Engineer: The target is the bacterial small ribosomal subunit protein bS6.

Target sequence: MEERLYDLIFICRPATPEEEIKKIITALEHTCAEKGGKIEKVEQWGTRKLAYRVAKHREGMYVYFQIKTTHGELISELERRLRVQDAVIKYLTIRLDEDLKRQQKLTRRRDKRAGRRSRRQAAAGEHAAAAS

Starting minibinder: GEEEREAEERAAVREIADYAMEELGLTPKQVEFYRILGMLREPGDPAESPPEFAERMKAFIKREVERRRAAQ

Folding the sequences together gives this model.
């Protein structure tokens, strides 16, 4: 099974005690451990006020997780746990690995282009590409 | 008025999304995530106009996507 990368942000109400936020983080970490998920990053951004209405202008305390897992049900469970938290006013999850597959495809194309570029450099400049 | 401001804001969000999807290959949900991330990491001036917001967010999203792809 291929591991998938996810980004998850959740937002707590302004002035939520740091201890309560830590309890939520610990609960998510425990859930990841139970279901074989790997946490790549956890970042707390503290209190933020988003000034632009298009992002719902949600003042709050923002927490970011980056998670690797082979099982999408882990993500559903994390979302469920966040949904029942009084302190959490919003959360959002995306799959980062779709971007990684697209990036791998582009890298393969770049490798082909780099080969053509090396031949172009050899033809155009003083620095000869391999004697091939 | 408020309706005009909201229309300009929606147009700015659409501009950001069109750019991110067409130029960077992001899904709509990824665009939403990166926009939120950009507002967190690079909060704007409260007096920022919707076009200025759109330009700032497009630049942020491009940098962040490129950074993440390079880190893989």
């Amino acid at each position: 099974m291929e591991e998938r990368l996810y980004d998850l942000i959740f937002i707590c109400r302004p002035a939520t005690p740091e201890e309560e936020i830590k309890k939520i983080i610990t609960a998510l970490e425990h859930t990841c451990a139970e279901k074989g998920g790997k946490i790549e990053k956890v970042e707390q951004w503290g209190t933020r006020k988003l000034a632009y209405r298009v992002a719902k202008h949600r003042e709050g305390m923002y927490v970011y997780f980056q998670i690797k897992t082979t099982h999408g049900e882990l993500i559903s469970e994390l979302e469920r746990r966040l949904r029942v938290q009084d302190a959490v006013i919003k959360y959002l999850t995306i799959r980062l690995d779709e971007d990684l597959k697209r990036q791998q495809k582009l890298t393969r194309r770049r490798d082909k282009r780099a080969g053509r570029r090396s031949r172009r450099q050899a033809a155009a400049g003083e620095h000869a590409a391999a004697a091939s | 008025g408020e309706e005009e401001r909201e229309a300009e804001e929606r147009a700015a969000v659409r501009e950001i999304a069109d750019y991110a999807m067409e130029e960077l290959g992001l899904t709509p949900k990824q665009v939403e995530f990166y926009r939120i991330l950009g507002m967190l990491r690079e909060p704007g001036d409260p007096a920022e106009s919707p076009p200025e917001f759109a330009e700032r967010m497009k630049a942020f999203i491009k940098r962040e996507v490129e950074r993440r792809r390079a880190a893989q």

All structures and outcomes here are computed predictions, with no experiment behind them.

What happens when the binder takes Q30E and L37M together?

Analyst: Predicted affinity stays about level, so the starting sequence remains the working design. Binder Q30 lies against target I94 and hydrogen-bonds to the backbone of R95. E30 keeps I94, gives up that bond and forms a salt bridge with target R102, but also sits near the negative D99. M37 adds target I9 to the existing contact with W45. The gains and costs may cancel.

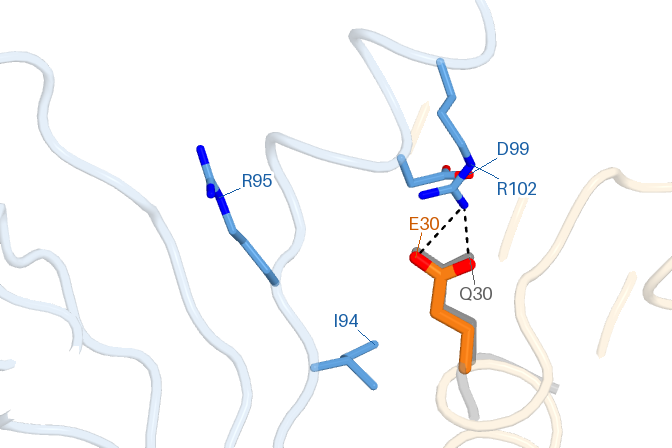
Q30E beside target I94, R95, D99 and R102, with the old side chain gray, the new one orange and target residues blue. Only one of the repeated predictions is pictured each time, with dashes for its possible hydrogen bonds; the text counts only contacts that most of the models share.

Engineer: What about T27W with R68T?

Analyst: Predicted affinity falls sharply, and the pair is dropped. Binder T27, in a loop, has no lasting contact with the target, whereas R68 on helix 3 forms a salt bridge with target D7 and a hydrogen bond with Y64. Threonine is short and uncharged, so losing those links is a plausible cause. However, the mutant cannot be placed reliably, and the bulky tryptophan may share the blame.

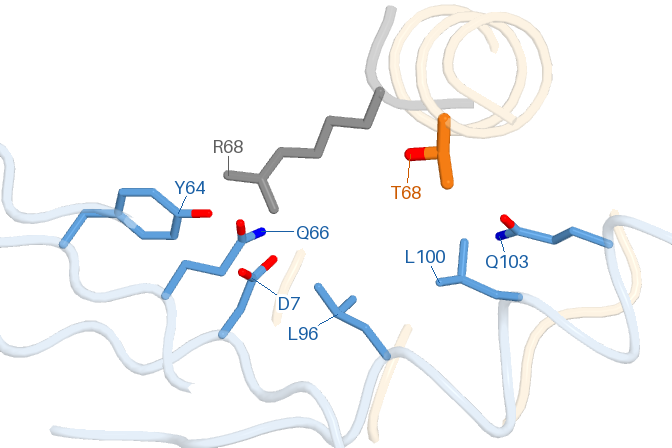
R68T with nearby target residues, including D7, Y64 and L96.

Engineer: How does L26A fare?

Analyst: The predicted effect is negative, so leucine stays. This binder loop residue only grazes target D99 and R102, and the alanine mutant has no dependable bound model. Such light contacts do not explain the loss, though the leucine might help support the binder's own fold.

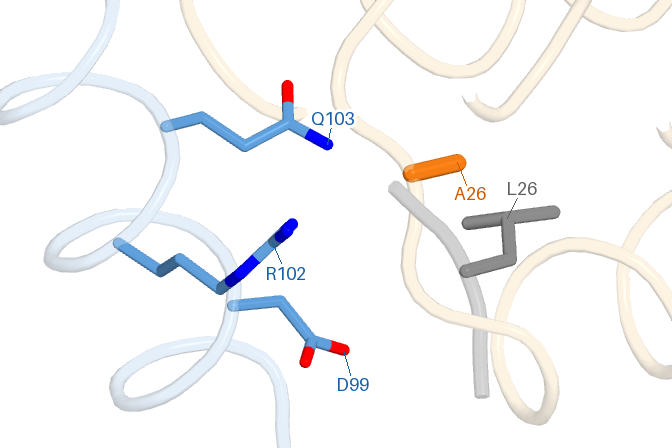
L26A near target D99, R102 and Q103.

Engineer: And R68A by itself?

Analyst: It is predicted to destabilize the complex and is set aside. Alanine can reproduce neither the salt bridge to target D7 nor the hydrogen bond to Y64. How the mutant would sit is uncertain, but with no accompanying change, the loss can be traced to replacing the arginine.

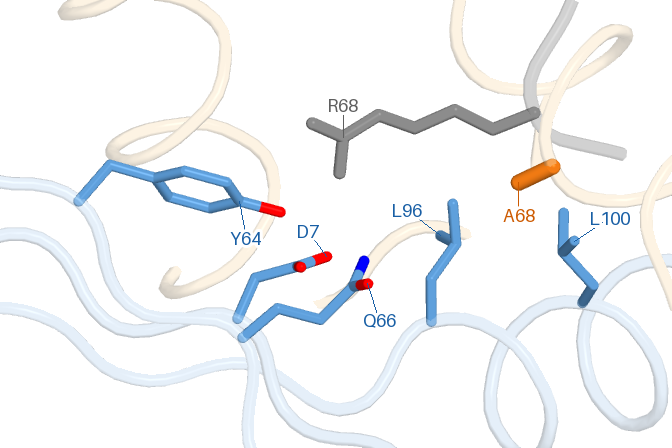
R68A among target D7, Y64, Q66, L96 and L100.

Engineer: What does P50D do?

Analyst: The predicted effect is strongly negative, and proline stays. Binder P50, in helix 3, makes no consistent target contact, and the mutant yields no trustworthy pose, so contacts offer no explanation. One possibility is that the rigid proline helps set the local shape of the binder.

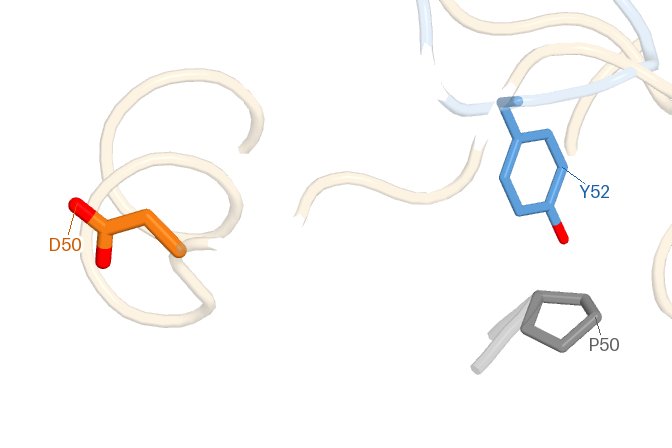
P50D and target Y52, with the mutant laid onto the earlier design's pose.

Engineer: Suppose K29L is combined with L37W.

Analyst: Predicted affinity falls, and neither is kept. Both sit on binder helix 2, where K29 rests on target L92 and hydrogen-bonds to the backbone of T93, while L37 meets target W45. Leucine might disturb the first site, or tryptophan might crowd the second. The mutant's placement is unresolved, and the two effects cannot be separated.

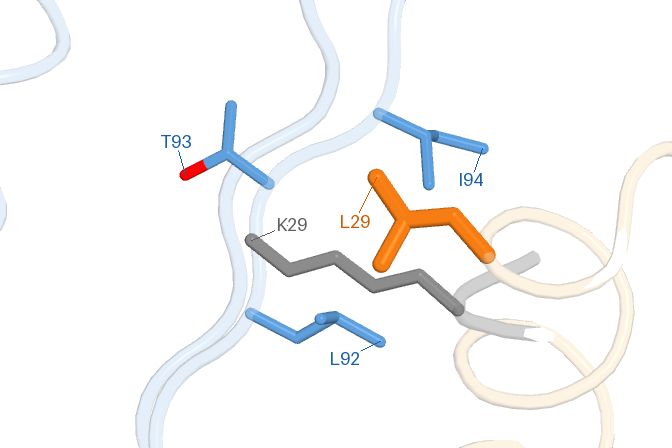
K29L beside target L92, T93 and I94.

Engineer: What comes of Y34F together with R35F?

Analyst: Predicted affinity rises greatly, and this mutant becomes the working design. On helix 2, Y34 only brushes target L96, and R35 has no regular partner. After the changes, F34 lies against target I94 and F35 against H57. The binder shifts, bringing its I36 onto H57 too and taking its Q72 off target L100. Two little-used positions now supply nonpolar packing, which probably accounts for the gain, although this mutant cannot divide the credit.

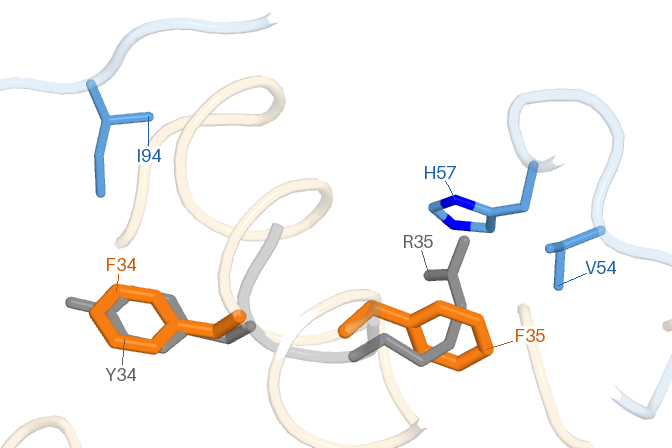
Y34F and R35F with target V54, H57 and I94, the old binder laid onto the new pose.

Engineer: On that background, what about F33T?

Analyst: It is predicted to destabilize the complex severely, so F33 stays. This binder ring spans target D7, I9, Y64 and I94, touching several strands at once. No credible pose emerges for the mutant, but a small, polar threonine is unlikely to cover such a broad and largely hydrophobic patch.

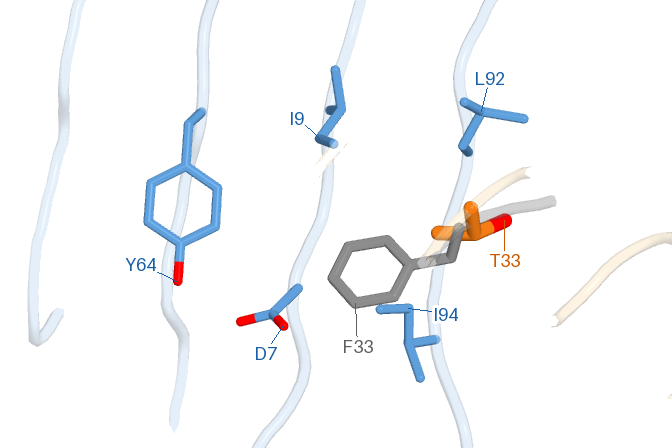
F33T amid target D7, I9, Y64, L92 and I94.

Engineer: How does F35M compare?

Analyst: The predicted effect is positive, and M35 joins the working design. Where phenylalanine meets target H57, methionine meets V54, and the pose shifts again. Binder V13 gains target Y52, E32 gains V54, and I36 moves from H57 to L50, while binder L37 leaves W45. The flexible methionine seems to let the binder settle more broadly along the target loop containing L50, Y52 and V54.

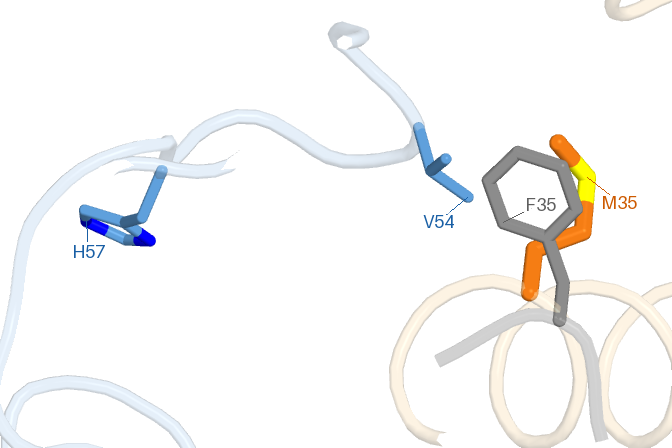
F35M with target V54 and H57.

Engineer: What if methionine also goes in through R68M?

Analyst: Predicted affinity falls steeply, and the change is rejected. M68 keeps the contact with target L96 and adds L100, but the links to D7 and Y64 vanish. Elsewhere, binder Q30 loses its bond to the target R95 backbone, F34 leaves I94, and L37 leaves Y64. Hydrophobic contact apparently cannot replace the arginine's polar interactions, which may also help hold helix 2 in position.

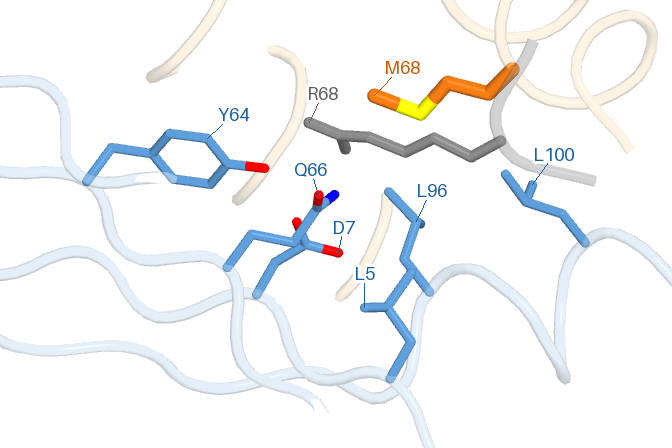
R68M with surrounding target residues, including D7, Y64, L96 and L100.

Engineer: What is the result of G25E?

Analyst: The predicted effect is about neutral, so glycine stays. G25, in a binder loop, has no persistent target partner, while glutamate reaches Q103 on a target helix. That extra touch seems too peripheral to matter.

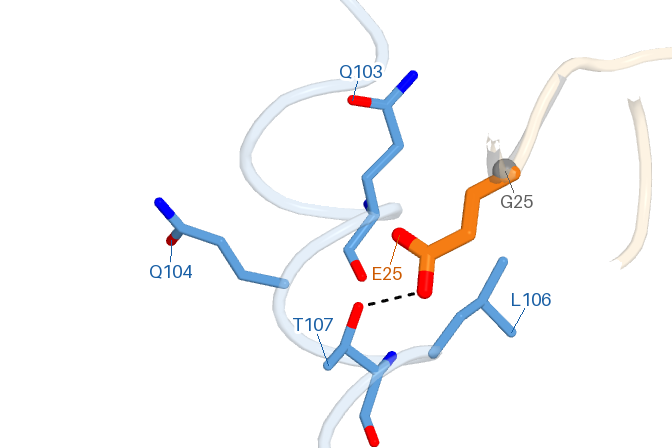
G25E near target Q103, Q104, L106 and T107, with the old binder laid onto the new pose.

Engineer: And E23Y?

Analyst: Predicted affinity hardly moves, and the working design is unchanged. Neither glutamate nor tyrosine at this spot on binder helix 1 engages the target consistently, so the ring appears to have nothing to bury itself against.

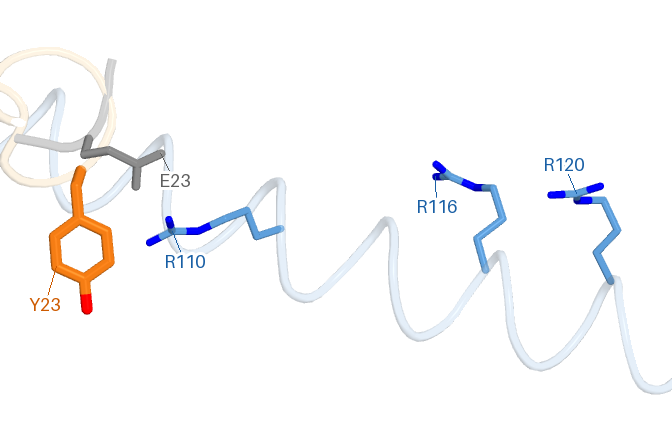
E23Y with target R110, R116 and R120.

Engineer: What about E23D at the same position?

Analyst: Predicted affinity is again much the same, and E23 remains. Aspartate keeps the charge on a shorter side chain and likewise finds no stable partner. Together with the tyrosine result, this suggests that the interface is fairly indifferent to position 23.

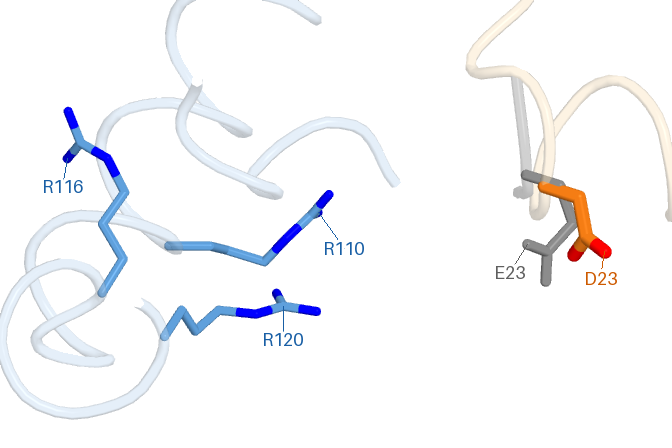
E23D with target R110, R116 and R120.

Engineer: How do K29W and Q30V behave as a pair?

Analyst: They are predicted to destabilize the complex greatly, and both are discarded. W29 preserves the contact with target L92 and the hydrogen bond to the T93 backbone. V30 touches target D99 but loses glutamine's packing on I94 and its bond to the R95 backbone, and binder F34 also comes off I94. The visible losses point toward valine, which has no polar group, but neither change is tested alone.

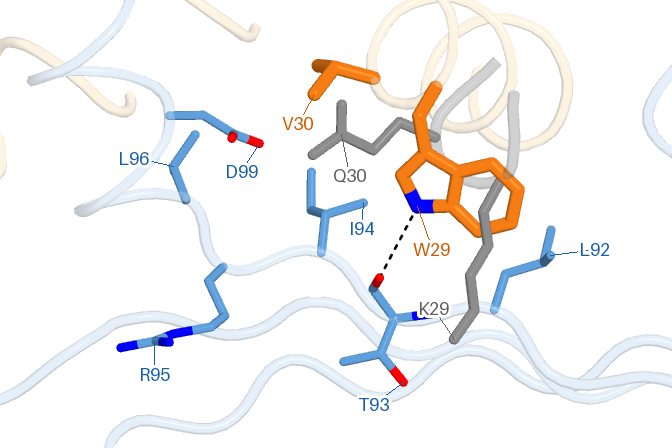
Q30V and K29W along target L92 through L96, with D99.

Engineer: What happens with G44P?

Analyst: It is predicted to stabilize the complex and enters the working design. Glycine in this binder loop makes no sustained contact, whereas the proline ring nestles against target A51 and Y52. Target V54 also trades binder E32 for I36, a more hydrophobic partner. Proline probably helps by extending the packing along this target loop, and it may stiffen the binder's loop as well.

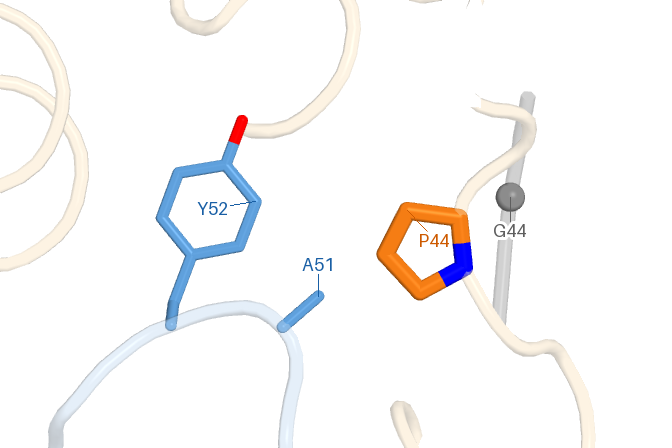
G44P beside target A51 and Y52.

Engineer: From there, what does G25R give?

Analyst: There is no appreciable change in predicted affinity, so it is not adopted. Glycine and arginine both merely skim target Q103. Binder E32 replaces I36 at target V54, and R68 loses its contact with target L5, with little net consequence. Neither charge tried at position 25 shows an advantage.

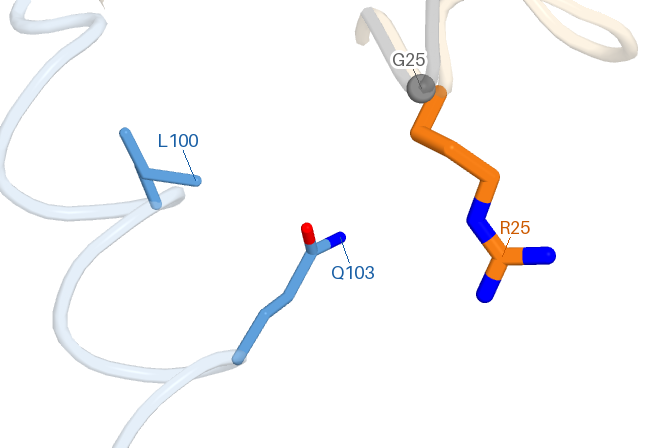
G25R near target L100 and Q103.

Engineer: What if F34Y restores the starting residue?

Analyst: Predicted affinity falls, so F34 is retained. Both rings lie on target I94, but with tyrosine, binder I36 and M39 lose target V54 and binder V65 loses L96. New contacts from Q30 to target D99 and from E32 to V54 evidently do not compensate. The hydroxyl may suit this nonpolar site poorly and nudge the binder out of register. This isolates a preference for phenylalanine, at least in the present background.

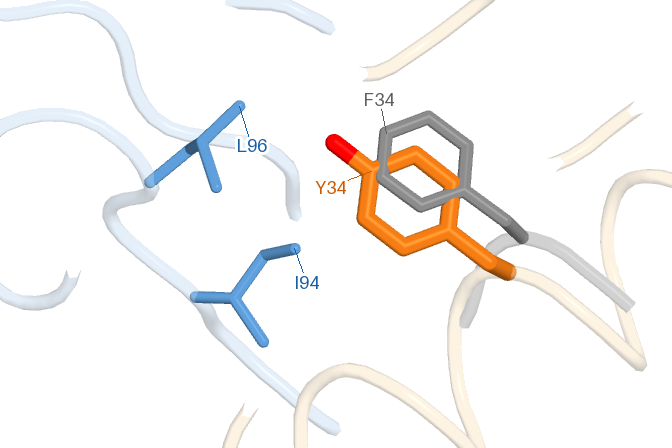
F34Y with target I94 and L96.

Engineer: How does R68A fare in this working design?

Analyst: The predicted effect is negative, as it is in the starting design, and arginine stays. R68 here leans on target L5 and L96 besides bonding to D7 and Y64. Alanine retains only a faint touch on L96, although binder F34 picks that residue up. Every replacement tried at 68 lacks arginine's long, charged side chain, which is the likely common cause.

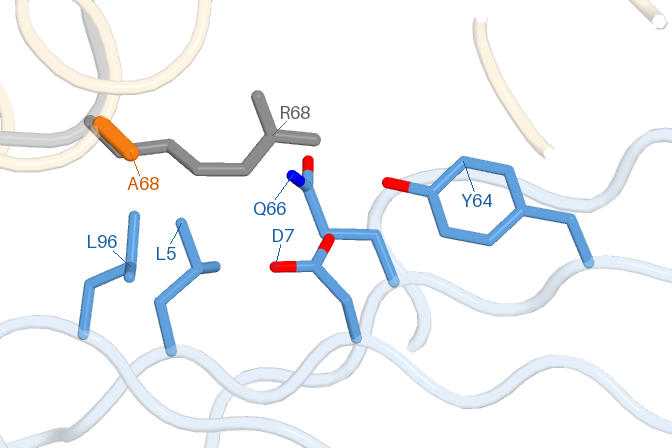
R68A among target L5, D7, Y64, Q66 and L96.

Engineer: And M39E?

Analyst: Predicted affinity holds roughly steady, so M39 remains. On binder helix 2, methionine covers target L50, Y52 and V54. Glutamate contacts L50, A51 and Y52 and hydrogen-bonds to the backbone of the latter two. Binder L40 gains a backbone hydrogen bond to target R48 and F34 gains L96, but I36 and L40 both leave L50, and I36 also leaves V54. New polar bonds appear to offset lost hydrophobic packing.

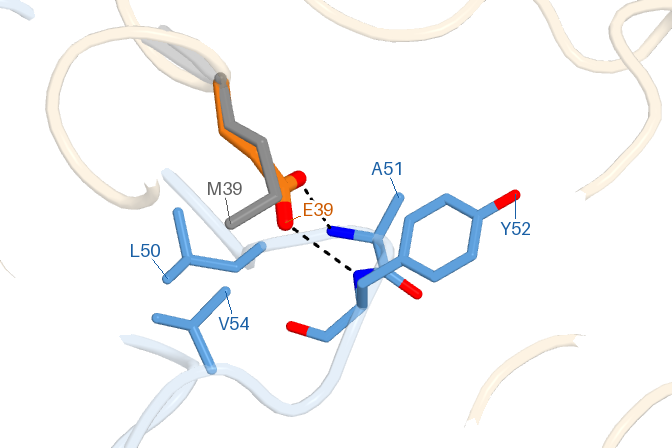
M39E beside target L50, A51, Y52 and V54.

Engineer: Which design comes out best overall?

Analyst: The one carrying Y34F, R35M and G44P relative to the start. Its predicted affinity is far higher, and its interface is modelled with confidence.

Final sequence: GEEEREAEERAAVREIADYAMEELGLTPKQVEFFMILGMLREPPDPAESPPEFAERMKAFIKREVERRRAAQ

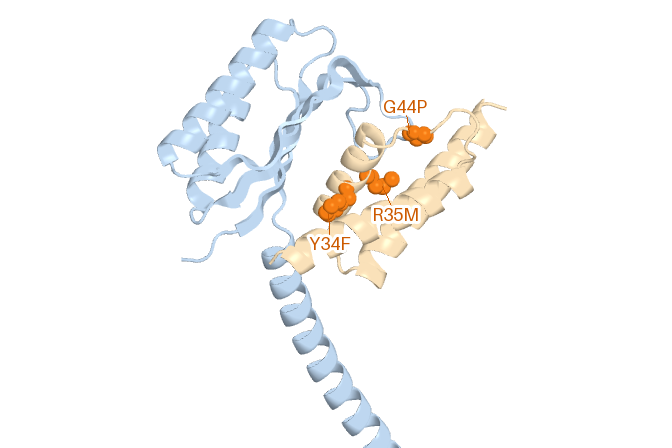
The whole final complex, with the target pale blue, the binder pale orange and side chains that differ from the start as orange spheres.

Engineer: So what does this target want from a binder?

Analyst: The predictions favor a hydrophobic face on helix 2 laid across the target's strands. Binder F33 supplies a large ring over target I9, Y64, L92 and I94, and position 34 does better beside I94 as phenylalanine than as tyrosine. Binder L37 and L40 extend that face over target Y64, W45 and Y62.

They also favor close packing along the target loop from L50 to V54, with flexible methionine at binder position 35, proline at 44 and support from I36. Position 39 accepts either methionine's packing or glutamate's hydrogen bonds to the target backbone.

Around this core, the predictions favor arginine at 68, paired with target D7 and Y64, and keeping K29 and Q30 against the target strand from L92 to I94, though the evidence for those two comes only from paired changes. They argue against replacing R68, putting a small polar residue at 33, or making the changes L26A and P50D, even though those sites have little or no target contact. The changes tried at 23 and 25 bring no predicted benefit.